# Designing a minibinder for 3-isopropylmalate dehydratase

The target is 3-isopropylmalate dehydratase from Sphingomonadales, possibly a single domain of it.

Target sequence: MPGFTPFTAPAFVLAEDDVDTDIIFPARFLLHTERKGLGRFAFHDRPALLEAYEAAGKPPVLLAGANFGCGSSREHAVWSLDGMGLTAVFAPSFGEIFRGNCANNGMVAGMMEPATLAALQALAKTGNDLAIDLAAQTVTCAGQEFAFTVPDSDREMLLAGWNNTTRILALHGQDITAFEKAQRSAAPWLWTEETEA

Starting binder: GSFFDLDDEKDKIKYAAFRNLSNSIYKYIKEDGDDEEEKEYLLDKFKEIKDNPDDIEETIKEILKKVDSKEIKEELRVFKFLYFNP

Predicted starting complex, target first:
Amino acid sequence: MPGFTPFTAPAFVLAEDDVDTDIIFPARFLLHTERKGLGRFAFHDRPALLEAYEAAGKPPVLLAGANFGCGSSREHAVWSLDGMGLTAVFAPSFGEIFRGNCANNGMVAGMMEPATLAALQALAKTGNDLAIDLAAQTVTCAGQEFAFTVPDSDREMLLAGWNNTTRILALHGQDITAFEKAQRSAAPWLWTEETEA
Amino acid sequence: GSFFDLDDEKDKIKYAAFRNLSNSIYKYIKEDGDDEEEKEYLLDKFKEIKDNPDDIEETIKEILKKVDSKEIKEELRVFKFLYFNP
Repeated sequence: MPGFTPFTAPAFVLAEDDVDTDIIFPARFLLHTERKGLGRFAFHDRPALLEAYEAAGKPPVLLAGANFGCGSSREHAVWSLDGMGLTAVFAPSFGEIFRGNCANNGMVAGMMEPATLAALQALAKTGNDLAIDLAAQTVTCAGQEFAFTVPDSDREMLLAGWNNTTRILALHGQDITAFEKAQRSAAPWLWTEETEA
Repeated sequence: GSFFDLDDEKDKIKYAAFRNLSNSIYKYIKEDGDDEEEKEYLLDKFKEIKDNPDDIEETIKEILKKVDSKEIKEELRVFKFLYFNP
């Protein structure tokens, strides 16, 4: 997964609070067997929202209300938002597990103070693009700078293009190698193939 | 599930490792993988884990023997590190 680089894009405003993971990805689609296209289920029960989003040209940035992604821990919500074209969400707060799932999938979940976000939403609604810089933790819009925060570990993952697995490989590679060497001695049944790299 | 005692710190780490693996395999099956036989195999094996969680070690061993995907091997390598070295 490529690391974050600064970009400029339009934003879509969904100022509703408490948009939970069932609103984002209805649970009835969990049993869906199709291989691709989880984005087609995003906001499936909100057709007016989807119509407005498409009419706005499918902006890759969402300016949301408080507690975005609250509810269940299912990663499908983030997968569906990614599949519909979102790369960044800014809100006053997030469901904590949802925010971690965003980082695991290369999606910026930036926390903004409510007044800061409200000012940014007003500028976005009048057709101003947002310049997003994750390293600086700023959005620039119409010549104004808007600060946001992302937890330090999530920011590191997003800048590096890591998911949870590749982060551990990158940061703990020597520990993993030492563990594998010790485990081959202690638990040989896990290493019957003789082909480990 | 009932297999993990979530009041125990080591079981919390094991549960998180298992959840990460399960999600990564699911995403591989739904989005990233292009080998239909491997996907069908992985789907069946992860259903087996859900039905028989006491057998997780043996099922992981079977998956490692059959799967060629670098992505899945990396996921399993990290899973083994976290699950057996909490």

However plausible they look, all structures and binding effects here are computed, not measured.

## Along the binder's helix 1

Rank N20T against the running best, for now the starting design: which binds more strongly?

Result: The starting design, by a wide predicted margin. The binder's Asn20 hydrogen-bonds to the target's Asn164 and Thr165, while the variant cannot be placed reliably. Threonine, shorter and branched, probably cannot reproduce the amide's bonds.

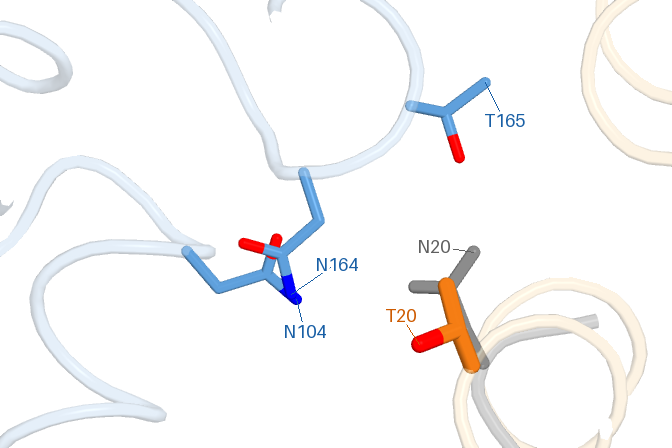
N20T near the target's Asn164 and Thr165, with the old side chain gray, the new one orange and target residues blue. Throughout, dashed lines are the polar contacts of just the one model drawn; some don't hold up in repeat predictions, and the text doesn't count them.

Is I29M an upgrade?

Result: No, a predicted sidegrade. Both isoleucine and methionine only graze the target's Arg35, so the swap has little to act on. Elsewhere, the binder's Phe81 loses touch with the target's Ile168 at no evident cost.

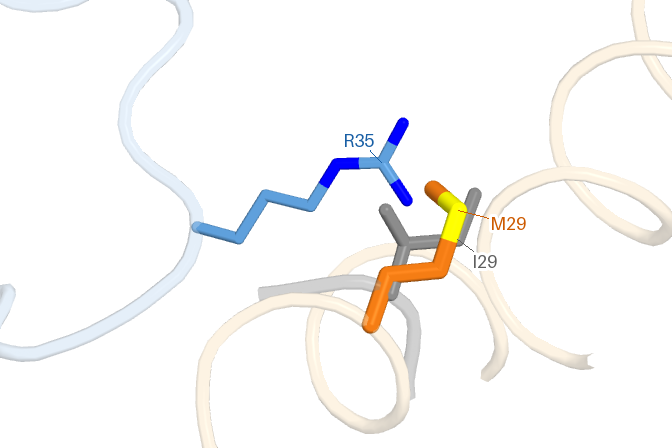
I29M beside the target's Arg35.

What's the verdict on K27R?

Result: Neutral, with computed binding unchanged. Like lysine, arginine lies against the target's Trp79, and it adds a salt bridge to Asp82 and a hydrogen bond to Asn105. Such polar gains may only repay the cost of shedding water. Lys27 stays.

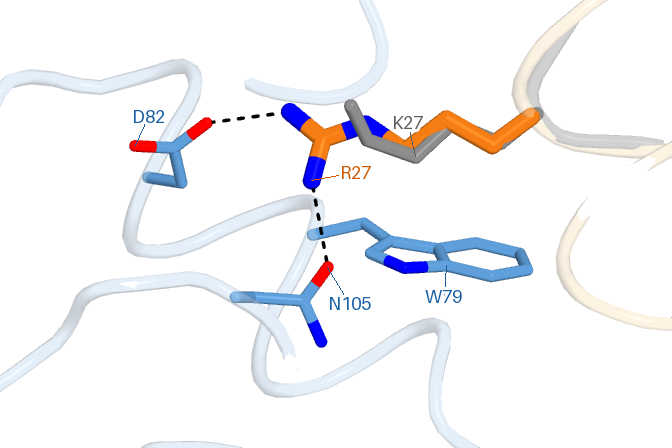
K27R with the target's Trp79, Asp82 and Asn105.

## Helices 3 and 4

Which binds more strongly, V78E or the running best?

Result: The running best is predicted to be far stronger. Val78, on helix 4, nestles among the target's Thr165, Ile168 and Leu169. Glutamate would push a charge into that largely hydrophobic patch, which probably explains why no dependable binding arrangement emerges.

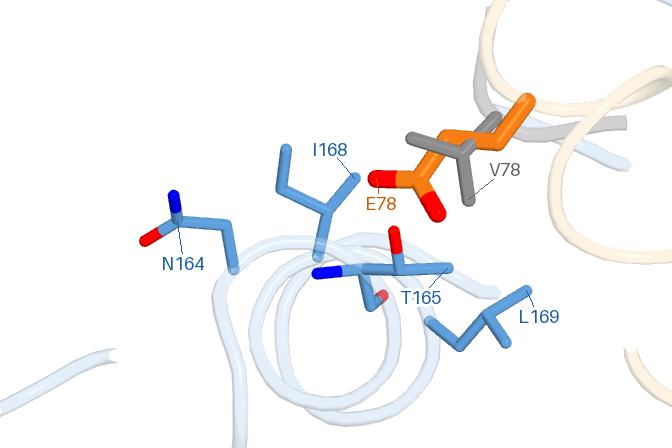
V78E laid onto the earlier design's pose, near the target's Thr165, Ile168 and Leu169.

Is K61R/E74D an upgrade?

Result: Yes, a predicted upgrade, and the new running best. On helix 3, Lys61 touched the target's Trp189, whereas arginine rests against Leu190 and Trp191. On helix 4, Asp74 keeps glutamate's contact with Leu169. The binder's Glu57 and Lys80 gain hydrogen bonds to the target's Gln183, though its Arg77 loses some packing. Arginine's flat tip suits aromatic neighbours, but neither change can be credited alone.

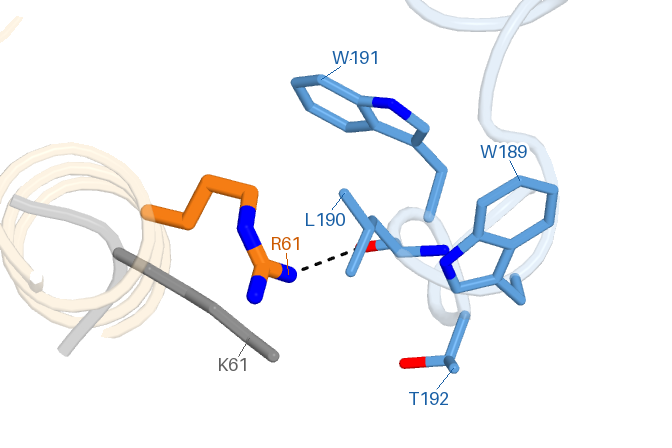
K61R with the target's Trp189, Leu190 and Trp191.

## Helix 1, from the target's Glu75 to Leu38

What's the verdict on N23R/E31Q?

Result: Unfavourable, with weaker predicted binding. The binder's Asn23 hydrogen-bonds to the target's Glu75 and touches Trp79; arginine makes a salt bridge with that glutamate but leaves Trp79. Gln31 loses Glu31's hold on the target's Leu38. The binder also shifts, breaking Asn20's bond to the target's Asn164. Arginine's bulk may be responsible, but the changes are not separated.

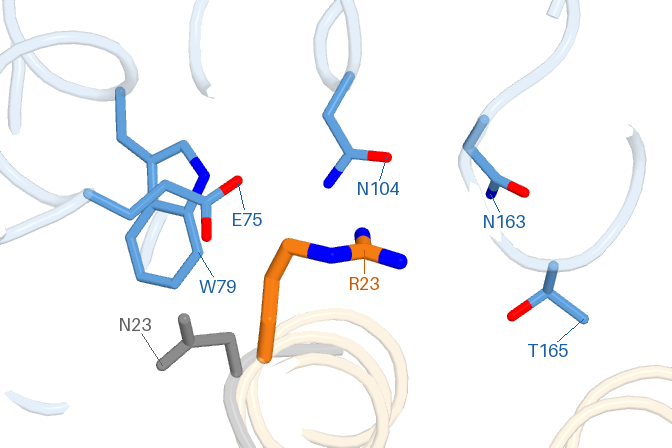
N23R with the target's Glu75 and Trp79.

How does E31R rank against the running best?

Result: They look equivalent in the prediction. Glu31 touches the target's Leu38 and hydrogen-bonds to its backbone, while arginine merely brushes Arg35 and Lys36. Glu31 stays, but its contacts seem dispensable, which casts more suspicion on Arg23 in the previous design.

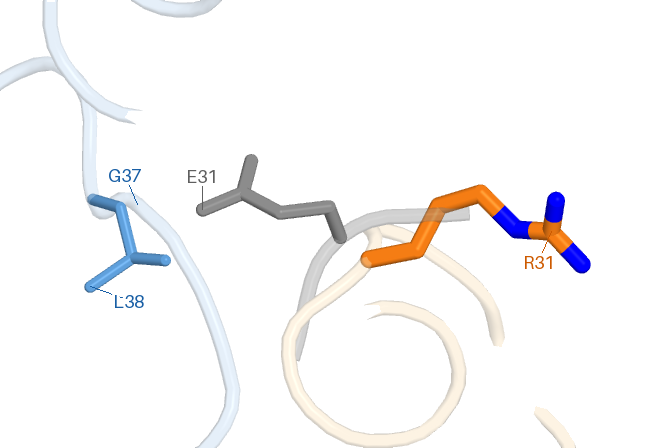
E31R near the target's Gly37 and Leu38.

Is Y26E an upgrade?

Result: Yes, it is predicted to bind better and becomes the running best. Tyr26 lay against the target's His76 and Trp79. Glutamate keeps both contacts and hydrogen-bonds to His76, a natural partner for a carboxylate. Nearby, the binder's Lys27 gains a bond to the target's Asn105, and its Lys30 reaches Leu30 and Leu38. The smaller side chain may let the helix settle more snugly.

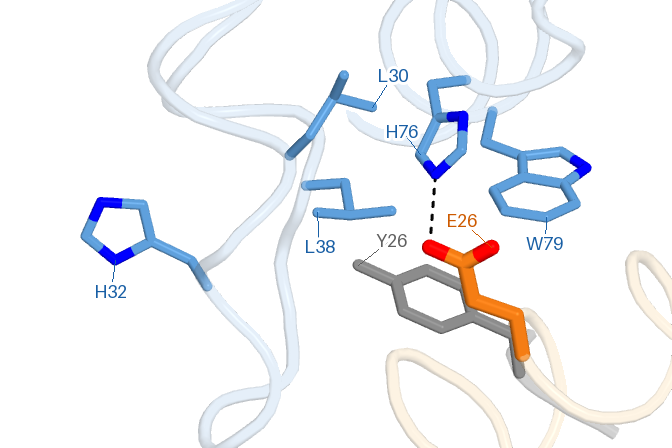
Y26E with the target's His76 and Trp79.

## Around the target's Glu180, Trp191 and Lys36

What's the verdict on D34E/R77Y?

Result: Neutral, with no predicted change in binding. In the loop after helix 1, Asp34 forms a salt bridge with the target's Lys36 that the longer glutamate loses. On helix 4, tyrosine turns Arg77's salt bridge with the target's Glu180 into simple packing. Neither bridge seems essential, though new bonds, such as the binder's Arg19 to the target's Ser73, may compensate. Neither change is kept.

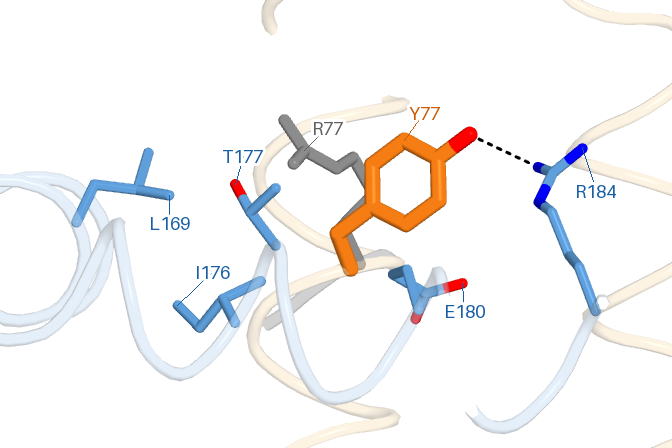
R77Y near the target's Ile176 and Glu180.

Which binds more strongly, L64R or the running best?

Result: Neither, as modelled. Leu64, on helix 3, has no lasting contact with the target. Arginine reaches Trp191 and pairs with Glu194, but a bridge to the probably flexible end of the target chain may be worth little. Leu64 stays.

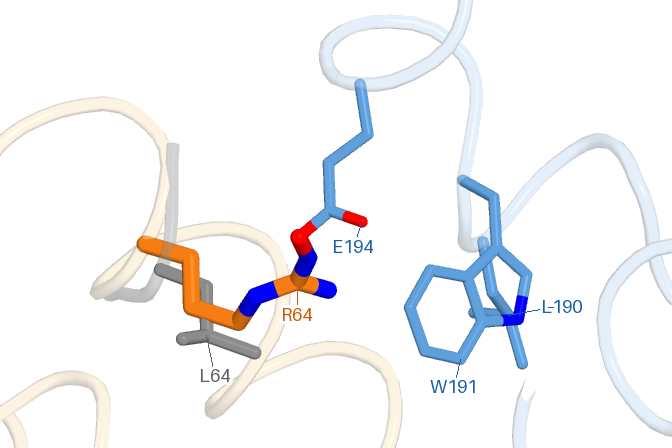
L64R with the target's Trp191 and Glu194.

Is K30H/F81K an upgrade?

Result: No, a predicted downgrade. Histidine keeps Lys30's contact with the target's Leu38 and trades a backbone bond at Leu30 for bonds at Glu34 and Lys36. On helix 4, Phe81 covers the target's Asp175, Ile176 and Phe179; lysine touches only the latter two. Putting a charge in place of a ring on this hydrophobic surface is a plausible cause, though histidine may share the blame.

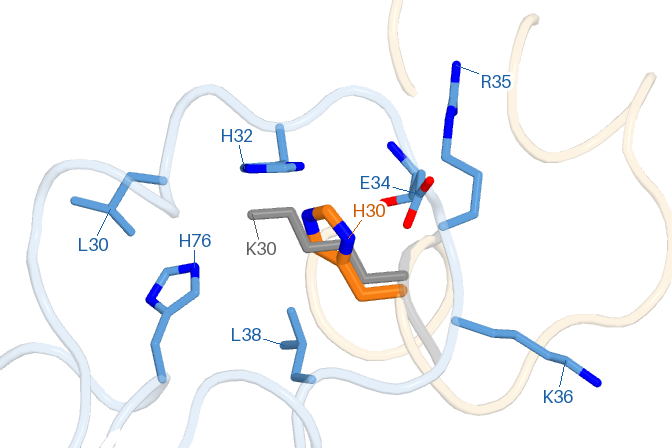
K30H near the target's Leu30, Glu34, Lys36 and Leu38.

What's the verdict on E31Y?

Result: Neutral, with predicted binding unchanged. Tyrosine gives up the bond to the target's Leu38 backbone and leans on Leu38 and Trp79, while the binder's Lys30 loses its Leu38 contact. Position 31 again looks tolerant, and glutamate stays.

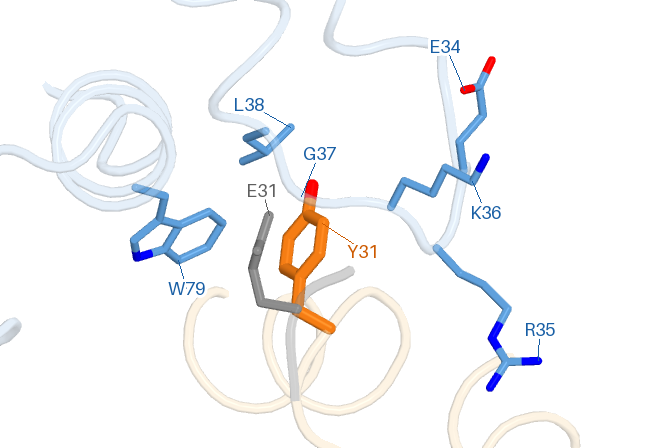
E31Y with the target's Leu38 and Trp79.

## The target's Phe179 and Trp79 surfaces

How does K80Q rank against the running best?

Result: The variant appears stronger in the prediction and takes over as the running best. Glutamine, on helix 4, retains lysine's hydrogen bond to the target's Gln183 and also settles against Phe179. A neutral amide is probably easier to tuck beside that ring than a charge. The binder's Glu57 and Glu58 also meet the target's Leu190, and its Arg19 bonds to Ser73.

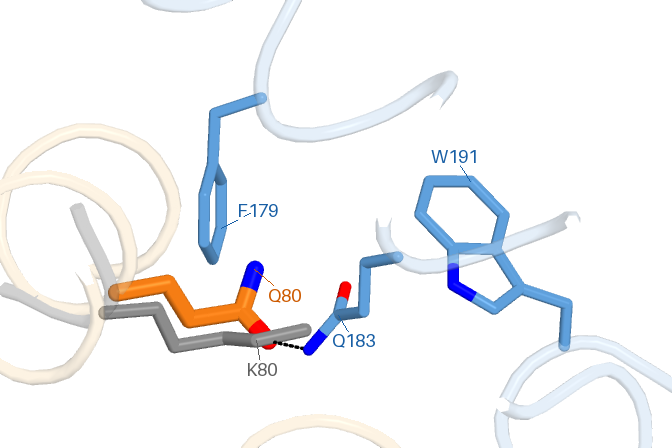
K80Q with the target's Phe179 and Gln183.

Is N23S an upgrade?

Result: No, more of a predicted sidegrade. Serine keeps Asn23's contact with the target's Trp79 but drops its hydrogen bond to the target's Glu75, suggesting that this bond adds little. Asn23 stays.

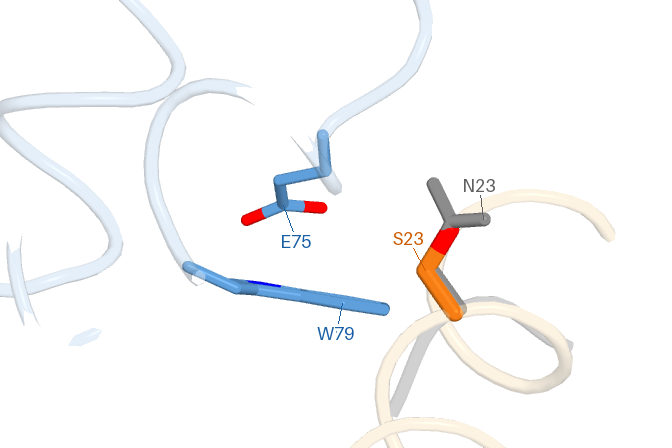
N23S with the target's Glu75 and Trp79.

What's the verdict on F81I?

Result: Strongly unfavourable, with much weaker predicted binding. Isoleucine touches the same target residues as phenylalanine, Asp175, Ile176 and Phe179, so its partners alone don't explain the drop. Elsewhere, the binder's Leu82 loses the target's Ile168, and its Asn20 loses Asn164. A broad, flat ring may fill this site in a way that neither isoleucine nor lysine can.

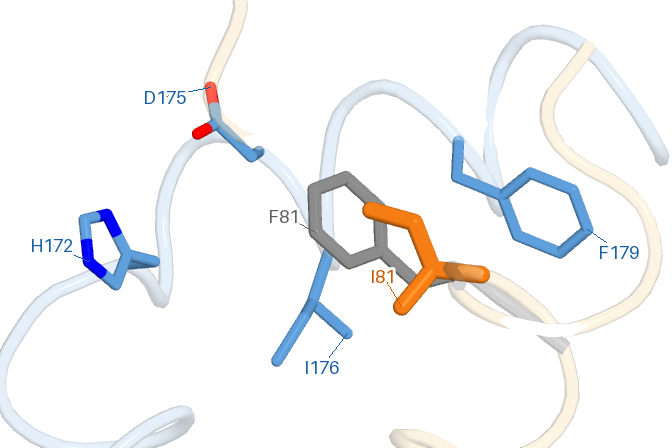
F81I among the target's Asp175, Ile176 and Phe179.

## The loop after helix 1 and the flanking helices

Which binds more strongly, G33P or the running best?

Result: Neither; the predictions are about level. Gly33 just skims the target's Lys36, and proline makes no persistent contact. The binder's Glu31 loses its bonds to the target backbone, and its Asn20 loses the bond to Asn164, without evident penalty. Glycine stays, though this loop appears to tolerate stiffening.

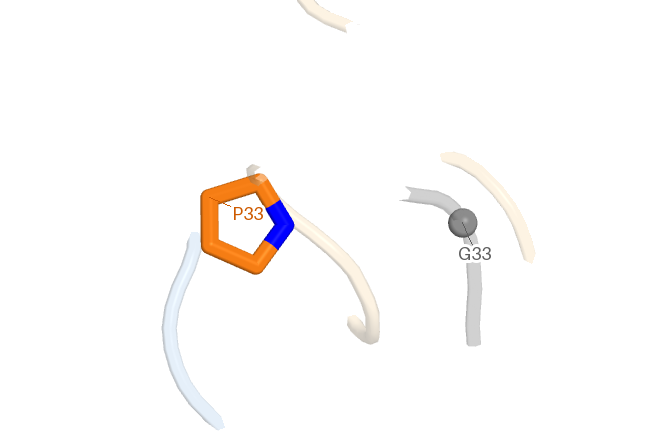
G33P, with the old binder laid onto the new pose and no target residue close enough to draw.

Is N23S/L64R an upgrade?

Result: No, a predicted downgrade, although each change looked neutral alone. This time Ser23 bonds to the target's Glu75 but leaves Trp79. Arg64 reaches Trp191 and forms salt bridges with Glu193 and Glu194. Meanwhile, the binder's Arg19, Asn20 and Glu31 lose bonds to the target's Ser73, Asn164 and Gly37. Helix 1 may be loosening, but the contacts don't show why the combination suffers.

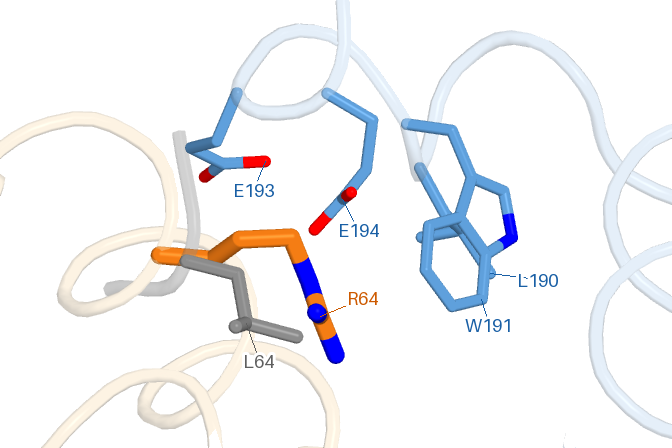
L64R with the target's Trp191, Glu193 and Glu194.

What's the verdict on R61E/E75Q?

Result: Unfavourable, with weaker computed binding. At position 61, glutamate keeps arginine's contact with the target's Trp191 but loses Leu190. The binder's Gln75 touches and hydrogen-bonds to the target's Thr165 just as its glutamate did. The binder's Lys65 and Gln80 also lose bonds to the target's Thr192 and Gln183. The charge reversal near an acidic stretch of the target is the likelier cause, though it is not tested alone.

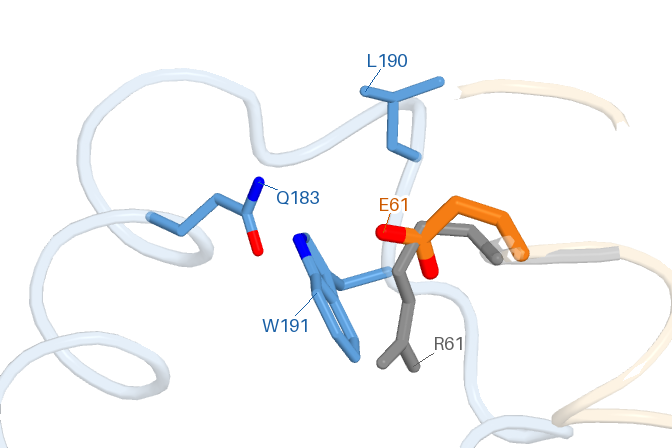
R61E near the target's Gln183, Leu190 and Trp191.

## What this target wants

The best design overall carries Y26E/K61R/E74D/K80Q and is predicted to bind far better than the starting design.

Final binder: GSFFDLDDEKDKIKYAAFRNLSNSIEKYIKEDGDDEEEKEYLLDKFKEIKDNPDDIEETIREILKKVDSKEIKDELRVFQFLYFNP

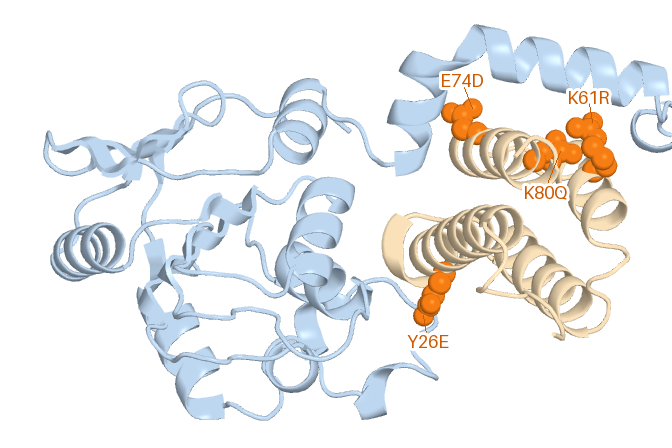
The whole final complex, with the target pale blue, the binder pale orange and side chains that differ from the start as orange spheres.

The predictions favor a hydrophobic core on helix 4: valine at binder position 78 against the target's Ile168 and Leu169, and an aromatic ring at 81 against Ile176 and Phe179. Beside them, neutral Gln80 suits the target's Phe179 and Gln183.

On helix 1, they favor an amide at position 20 for the target's Asn164 and Thr165, and glutamate at 26 for His76. Helix 3 does well with Arg61 against the target's Leu190 and Trp191, although that gain comes paired with Asp74. Binder positions 27, 29, 31 and 33 tolerate the substitutions tried.

The predictions argue against a charge at 78, threonine at 20 and losing the ring at 81. Less certainly, they disfavor arginine at 23 and glutamate at 61. Extra salt bridges bring no predicted gain here, and changes that look harmless separately can weaken modelled binding when combined.